Engineer: The target is a peptide maturation system acyl carrier-related protein from Dorea: MEIEKKLEDIFRYVGIDFGVNEKLRGENLLGIKIGLKARDLLIIYLKIEKMFKIKIPEKAIVNGEFNTYWSILNIIKNEKGIK

The starting binder is an antibody Fv: VH: QVQLQQSDAELVKPGASVKISCKASGYTVTGYLMHWVKQKPEQGLEWIGYITPYDGVAKYNEKFKGKATLTADKSSSTAYMQLNSLTSEDSAVYFCKMQKEMYWGQGTTLTVSS VL: DIVMTQSQKFMSTSLGNRVSVTCKASQNDDDILAWFQQKPGQSPKTLIYSEFFRNSGVPDRFTGSGSGTDFTLTINNVQSEDLAEYFCQQFLSYPWTFGGGTKLEIK

A model of the two together, with the target as the first chain:
Amino acid sequence: MEIEKKLEDIFRYVGIDFGVNEKLRGENLLGIKIGLKARDLLIIYLKIEKMFKIKIPEKAIVNGEFNTYWSILNIIKNEKGIK
Amino acid sequence: QVQLQQSDAELVKPGASVKISCKASGYTVTGYLMHWVKQKPEQGLEWIGYITPYDGVAKYNEKFKGKATLTADKSSSTAYMQLNSLTSEDSAVYFCKMQKEMYWGQGTTLTVSS
Amino acid sequence: DIVMTQSQKFMSTSLGNRVSVTCKASQNDDDILAWFQQKPGQSPKTLIYSEFFRNSGVPDRFTGSGSGTDFTLTINNVQSEDLAEYFCQQFLSYPWTFGGGTKLEIK
Repeated sequence: MEIEKKLEDIFRYVGIDFGVNEKLRGENLLGIKIGLKARDLLIIYLKIEKMFKIKIPEKAIVNGEFNTYWSILNIIKNEKGIK
Repeated sequence: QVQLQQSDAELVKPGASVKISCKASGYTVTGYLMHWVKQKPEQGLEWIGYITPYDGVAKYNEKFKGKATLTADKSSSTAYMQLNSLTSEDSAVYFCKMQKEMYWGQGTTLTVSS
Repeated sequence: DIVMTQSQKFMSTSLGNRVSVTCKASQNDDDILAWFQQKPGQSPKTLIYSEFFRNSGVPDRFTGSGSGTDFTLTINNVQSEDLAEYFCQQFLSYPWTFGGGTKLEIK
């Protein structure tokens, strides 16, 4: 709940409301339906590390795991040792 | 390039209602947020709320609940703000703003005069 | 509501100088804000989003900094076209409040 709410707030800042648009959570953030830019992903990345006090593993970025709401949520949960 | 075109300035009487439009062009995504901001002369900016045009869900600053109603027509990429029960305190410039790319409309001046 | 305070309402400087516009949040552990420029008679224009990142087309002499509750917009090598009012806005908690603004005057 707290993690999801904070992640949703980060996305609202870059202009996507995943709390309302739940069907979009699986869509590629850079794809046509979402339409975020590389700068937006960088903003999201930096905000996540600051707000959750974590370091996103370089391996997750290299493996292409930073590309949907769901995959990003999994990265955050893994780094905080949750489930 | 995204452009936000707002409707023309309005001169209205107290007690009336007005509907301001904001048309987005150059943008084809489904999940964007359209924000509305009030600016009175020589005063600060106030956030009114936003609407998600895709599904018509709005979030309001509590101060503007009952004053402002946000709607959208996704087929025309147009967001609307209706202001009700107008008083002189509603005289301001109103901006729409697309959060995703940080674009601002040109503003719509509302003058409420008897 | 989070209150955004820009304690300097007016600032005056000379061409080529460095100025710092400050914004203090009443609470903001998560640092979600933006900076805007508004020239006389124009709509606001986004300068810095995510406190660090310049918007497209914004000169590199504009930089954002700060954390926690204290945030700064720095304008290096001030130019005549920088005559404007500068606002911060927080996006952490609804309502998304603005600072009161700082008007920059160039001597």

How does it sit?

Analyst: Every structure and outcome here is a computed prediction, untested by experiment. Numbering runs sequentially along each chain, and residues without a heavy-chain or light-chain label are the target's.

Light-chain I32, S50 and F91 surround target Y13, while light-chain Y49 and F53 lie against the helix bearing I43. Light-chain D31 pairs with K50. Heavy-chain L33, Q99 and K100 meet the loop at G15, and CDR-H1 reaches K33 and I34.

Engineer: Does V to S at heavy-chain position 29 make a stronger binder?

Analyst: No, it is predicted to be equivalent, so the starting design remains the incumbent. Valine's packing against I34 gives way to hydrogen bonds from serine to the K33 and I34 backbone, while heavy-chain T30 loses its backbone bond to K33. The exchanges may cancel.

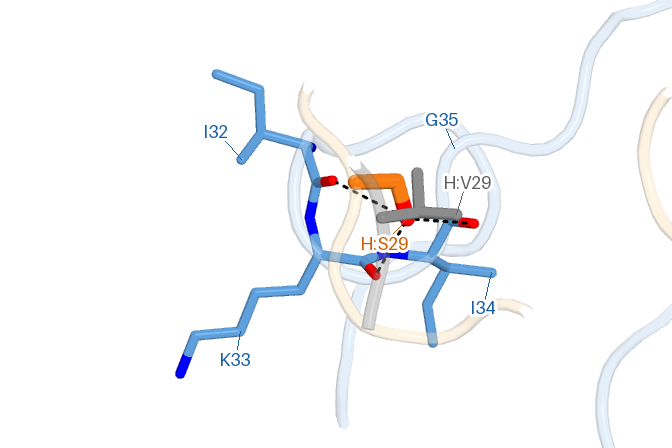
V to S at heavy-chain position 29 near target K33 and I34, with the old side chain gray, the new orange and target residues blue. Only one of the repeated predictions is pictured each time, with dashes for its possible hydrogen bonds; the discussion ignores those that don't recur across predictions.

Engineer: What happens to affinity with L to D at heavy-chain position 33?

Analyst: Predicted affinity falls. This CDR-H1 leucine rests against R12 and G15. The variant cannot be placed reliably, so a penalty for burying aspartate's charge is only a guess.

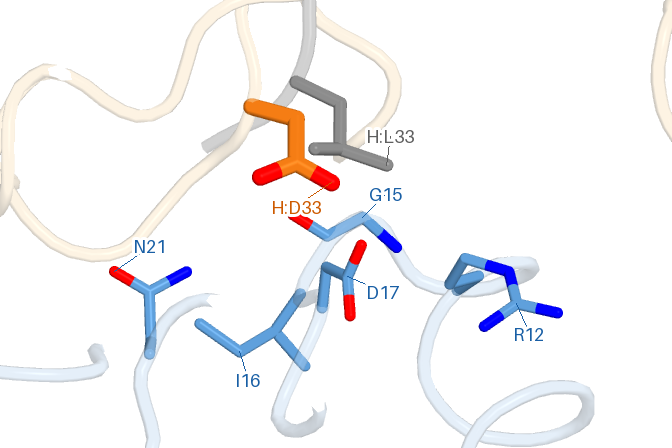
L to D at heavy-chain position 33, with target R12, G15 and D17.

Engineer: Is I to M at light-chain position 32 likely to gain or lose affinity?

Analyst: A large gain is predicted, and this becomes the incumbent. The CDR-L1 side chain keeps Y13 and K47 but trades M51 for D9. Unbranched, flexible methionine may fit better beside Y13. The heavy chain also gains contacts with N21 and a salt bridge to K37.

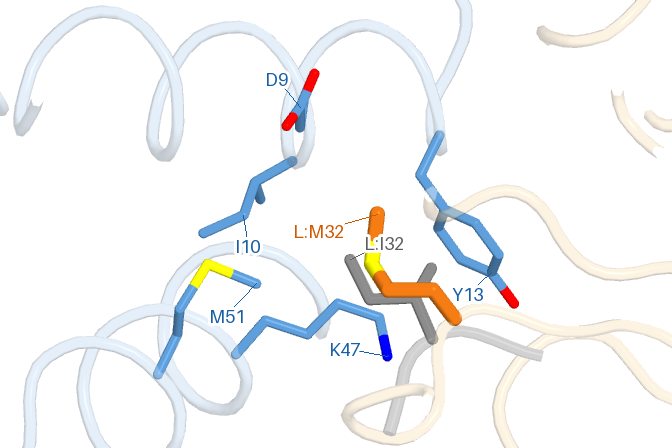
I to M at light-chain position 32, with target D9, Y13, K47 and M51.

Engineer: Tell me what G to A at heavy-chain position 31 does to affinity.

Analyst: It leaves computed affinity about unchanged and is not kept. Both residues only graze the target. Neighbouring heavy-chain Y32 gains loop contacts, perhaps offset by CDR-H2 losing contacts with V20 and N21.

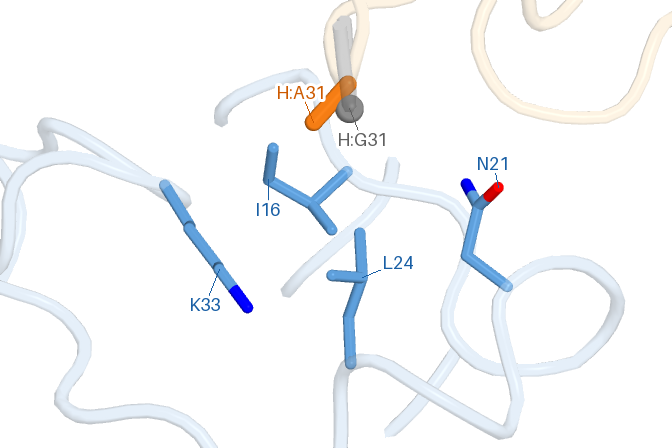
G to A at heavy-chain position 31, with target I16, N21, L24 and K33.

Engineer: True or false: D to W at heavy-chain position 55, with F to S at light-chain position 53, weakens binding.

Analyst: True, predicted binding weakens. In CDR-H2, tryptophan lies against N21 and L24 but lacks aspartate's hydrogen bond to N21. In CDR-L2, serine gives up phenylalanine's hydrophobic contact with L42 and I43. Either loss could be responsible.

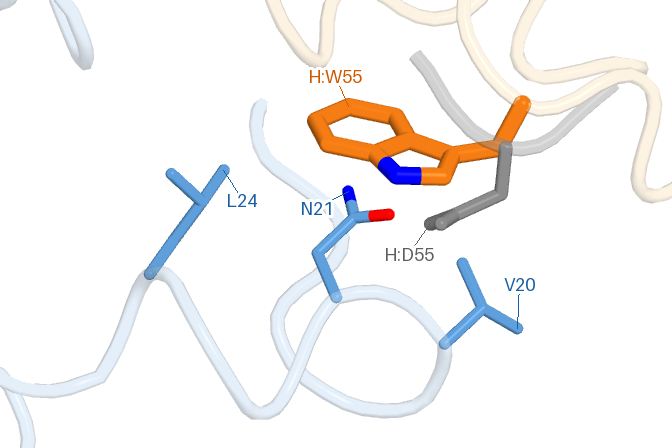
D to W at heavy-chain position 55, with target V20, N21 and L24.

Engineer: Is the design with F to W at light-chain position 91 and Y to L at light-chain position 94 stronger than the incumbent?

Analyst: No, it is modelled as weaker. Both sit in CDR-L3. Tryptophan still meets Y13, while leucine loses tyrosine's contact with R12. The cost could come from the bulkier ring or the lost contact.

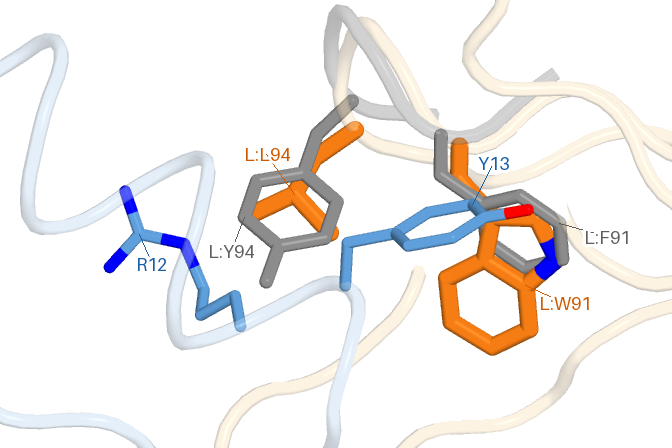
F to W at light-chain position 91 and Y to L at light-chain position 94, with target R12 and Y13.

Engineer: What happens with F to L at light-chain position 53 and F to I at light-chain position 91?

Analyst: Predicted affinity falls sharply. The first ring covers L42 and I43 in the incumbent, and the second meets Y13. Smaller aliphatic groups may cover these surfaces poorly, but there is no dependable pose to confirm that.

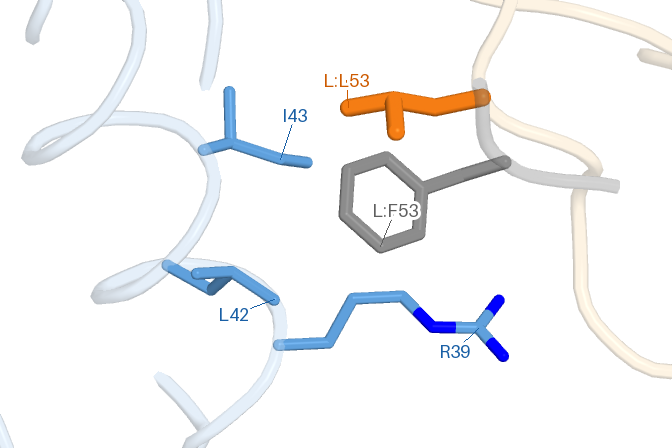
F to L at light-chain position 53, laid onto the earlier design's pose, with target R39, L42 and I43.

Engineer: Assess Q to N at heavy-chain position 99.

Analyst: It is expected to lose affinity. This CDR-H3 glutamine hydrogen-bonds to the Y13 backbone and rests on G15, whereas asparagine hardly reaches them. The amide is the same, so being one methylene shorter is the likely problem.

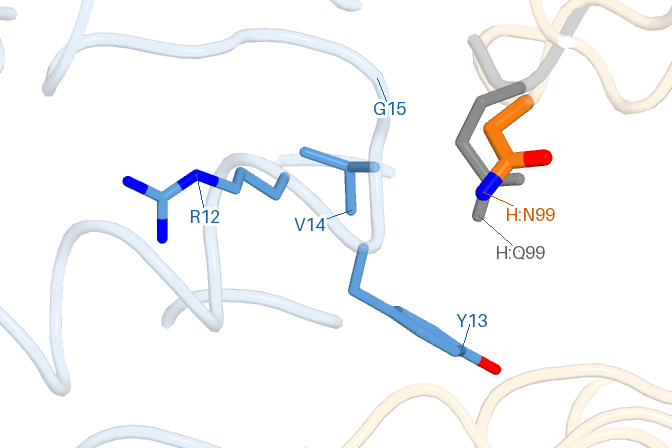
Q to N at heavy-chain position 99, with target R12 through G15.

Engineer: Tell me what S to Q at light-chain position 50 does.

Analyst: It lowers predicted affinity. This CDR-L2 residue keeps its Y13 contacts and adds I43 and K47, but light-chain D31 loses a salt bridge to K47. The longer side chain may crowd a site that suits something small.

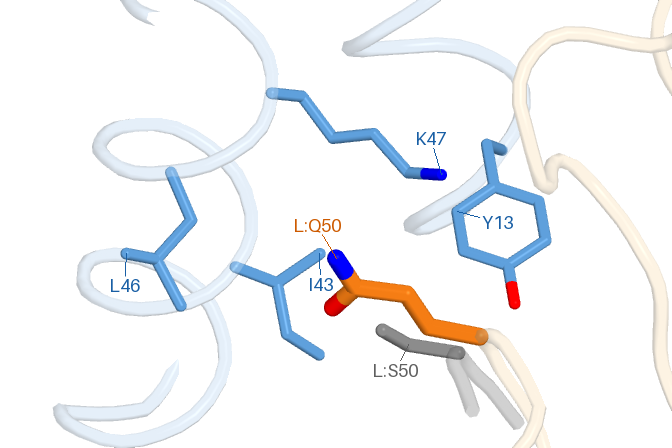
S to Q at light-chain position 50, with target Y13, I43 and K47.

Engineer: True or false: T to S at heavy-chain position 52, with D to G at light-chain position 31, weakens binding.

Analyst: True, it is predicted to be far weaker. Serine gains a hydrogen bond to N21 as heavy-chain D55 loses its own. Glycine keeps the backbone bond to K47 but cannot form aspartate's salt bridges to K47 and K50. Losing that charge is a plausible cause, though it is not isolated.

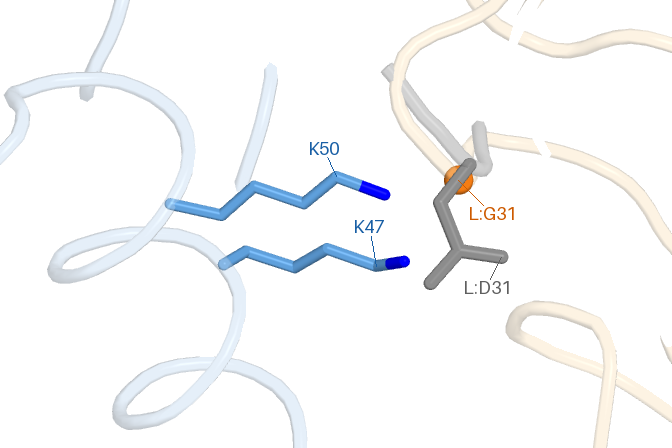
D to G at light-chain position 31, with target K47 and K50.

Engineer: Does E to Y at heavy-chain position 101, with Y to I at light-chain position 94, make a stronger binder?

Analyst: No, modelled binding is equivalent, and the incumbent stays. The new tyrosine replaces the K37 salt bridge with packing on K37 and a hydrogen bond to the G35 backbone. Isoleucine lets go of R12, but heavy-chain Y50 picks it up, possibly compensating.

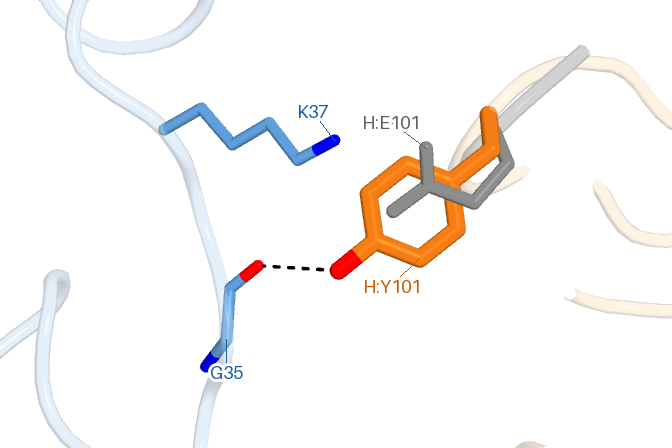
E to Y at heavy-chain position 101, with target G35 and K37.

Engineer: What happens with T to S at heavy-chain position 52 and Y to N at light-chain position 49?

Analyst: Computed affinity falls. Serine again bonds to N21. The framework tyrosine hydrogen-bonds to R39 and lies against R39 and I43, while the shorter asparagence only skims the target. That lost coverage may matter, although serine could contribute.

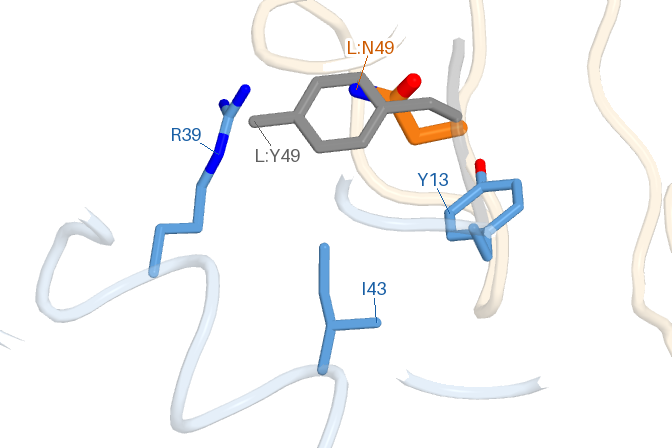
Y to N at light-chain position 49, with target Y13, R39 and I43.

Engineer: Assess E to T at light-chain position 51 with F to I at light-chain position 91.

Analyst: A large loss of affinity is expected. Neither residue at light-chain position 51 holds a steady contact here. Isoleucine still touches Y13 and adds a backbone hydrogen bond, so local contacts don't explain the drop. Contacts with G15, N21 and K47 disappear elsewhere, suggesting a wider shift.

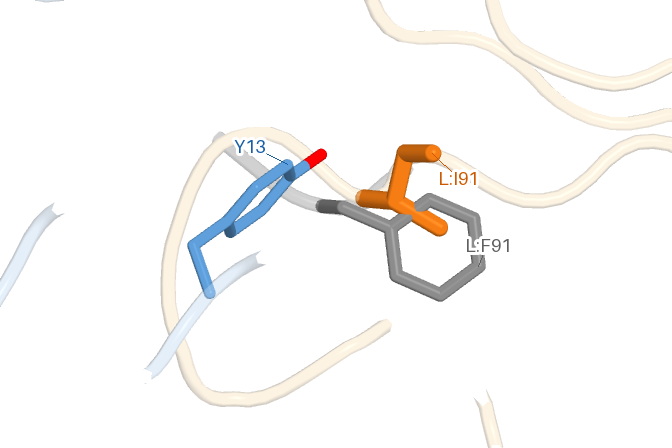
F to I at light-chain position 91, with target Y13 and the old binder laid onto the new pose.

Engineer: Tell me what T to V at heavy-chain position 30 and L to Y at light-chain position 33 do together.

Analyst: They raise predicted affinity, and both join the incumbent. Threonine only brushes K33, whereas valine packs against it and makes a backbone-to-backbone hydrogen bond. A methyl replacing a hydroxyl may suit lysine's aliphatic stem. Tyrosine keeps leucine's backbone bond to Y13, and new hydrogen bonds reach G15 and R12 elsewhere. Neither substitution can take sole credit.

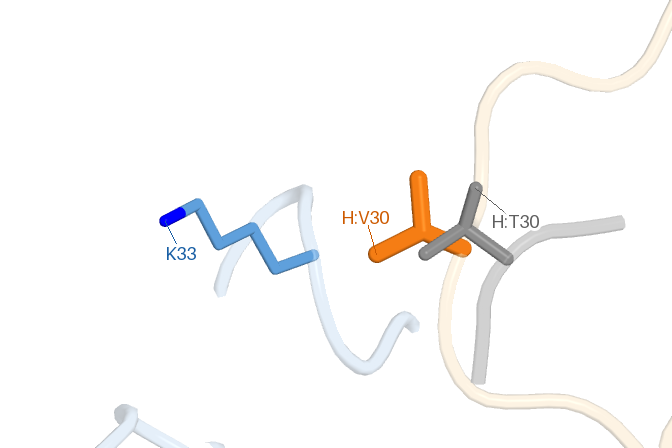
T to V at heavy-chain position 30, with target K33.

Engineer: True or false: Y to F at heavy-chain position 32, with K to N at heavy-chain position 100, weakens binding.

Analyst: True, modelled binding weakens. Either ring makes only glancing contact. Lysine bonds to the backbones of G15 and I34 and lies along L36, while asparagine merely touches G15. It is probably too short to bridge the two loops, though the ring's missing hydroxyl may also matter.

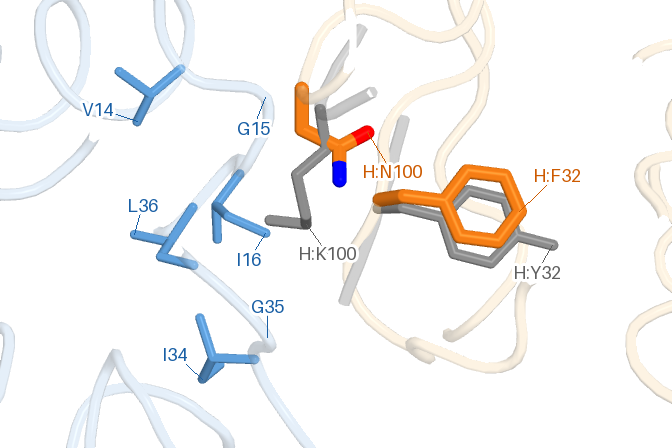
K to N at heavy-chain position 100 and Y to F at heavy-chain position 32, with target G15, I34 and L36.

Engineer: Does Y to F at heavy-chain position 32, with T to S at heavy-chain position 52, beat the incumbent?

Analyst: No, it is predicted to bind more weakly. Phenylalanine settles against G35 and L36, and serine bonds to N21. However, heavy-chain V30 and G31 lose their backbone bonds to K33, and heavy-chain K100 its bond to G15. Those losses may outweigh the gains.

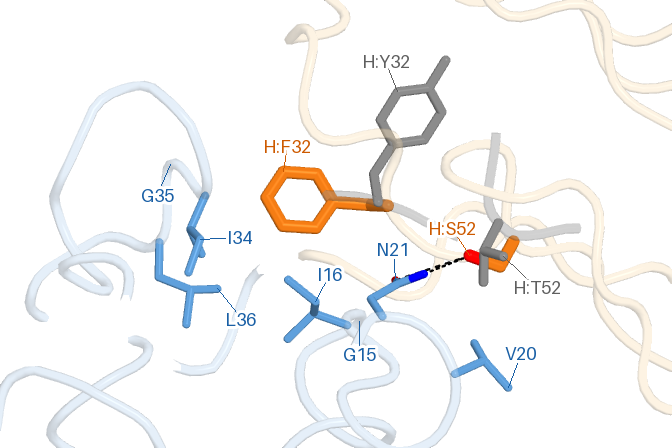
Y to F at heavy-chain position 32 and T to S at heavy-chain position 52, with target N21, G35 and L36.

Engineer: What happens with Y to I at light-chain position 33?

Analyst: Predicted affinity holds steady, and tyrosine stays. Both residues bond to Y13 through their backbone, which probably explains why the ring is dispensable.

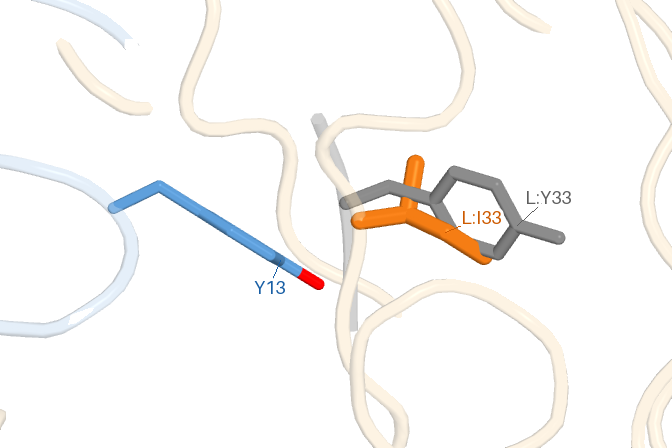
Y to I at light-chain position 33, with target Y13.

Engineer: Which design is best overall?

Analyst: The one carrying light-chain M32 and Y33 and heavy-chain V30: VH: QVQLQQSDAELVKPGASVKISCKASGYTVVGYLMHWVKQKPEQGLEWIGYITPYDGVAKYNEKFKGKATLTADKSSSTAYMQLNSLTSEDSAVYFCKMQKEMYWGQGTTLTVSS VL: DIVMTQSQKFMSTSLGNRVSVTCKASQNDDDMYAWFQQKPGQSPKTLIYSEFFRNSGVPDRFTGSGSGTDFTLTINNVQSEDLAEYFCQQFLSYPWTFGGGTKLEIK

It is predicted to bind far better than the start, with moderate confidence in its interface.

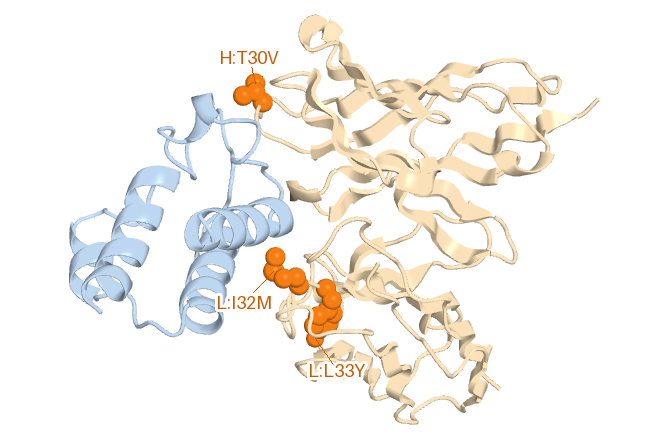
The final complex, with the target pale blue, the binder pale orange and side chains that differ from the start as orange spheres.

Engineer: What does this target want from a binder?

Analyst: The predictions favor a close fit around target Y13: flexible methionine at light-chain 32, small serine at light-chain 50 and glutamine's reach at heavy-chain 99. They also prefer leucine to aspartate at heavy-chain 33.

Paired substitutions give less certain support to phenylalanine at light-chain 91, aromatics at light-chain 49 and 53 against the I43 helix, and an acid at light-chain 31 facing K47 and K50. The same goes for valine at heavy-chain 30 beside K33 and a long lysine at heavy-chain 100 bridging the loops.

They argue against shortening those anchors or adding bulk beside Y13. An extra contact is no guarantee either: serine at heavy-chain 52 always gains a hydrogen bond, yet every pair containing it is predicted to bind more weakly.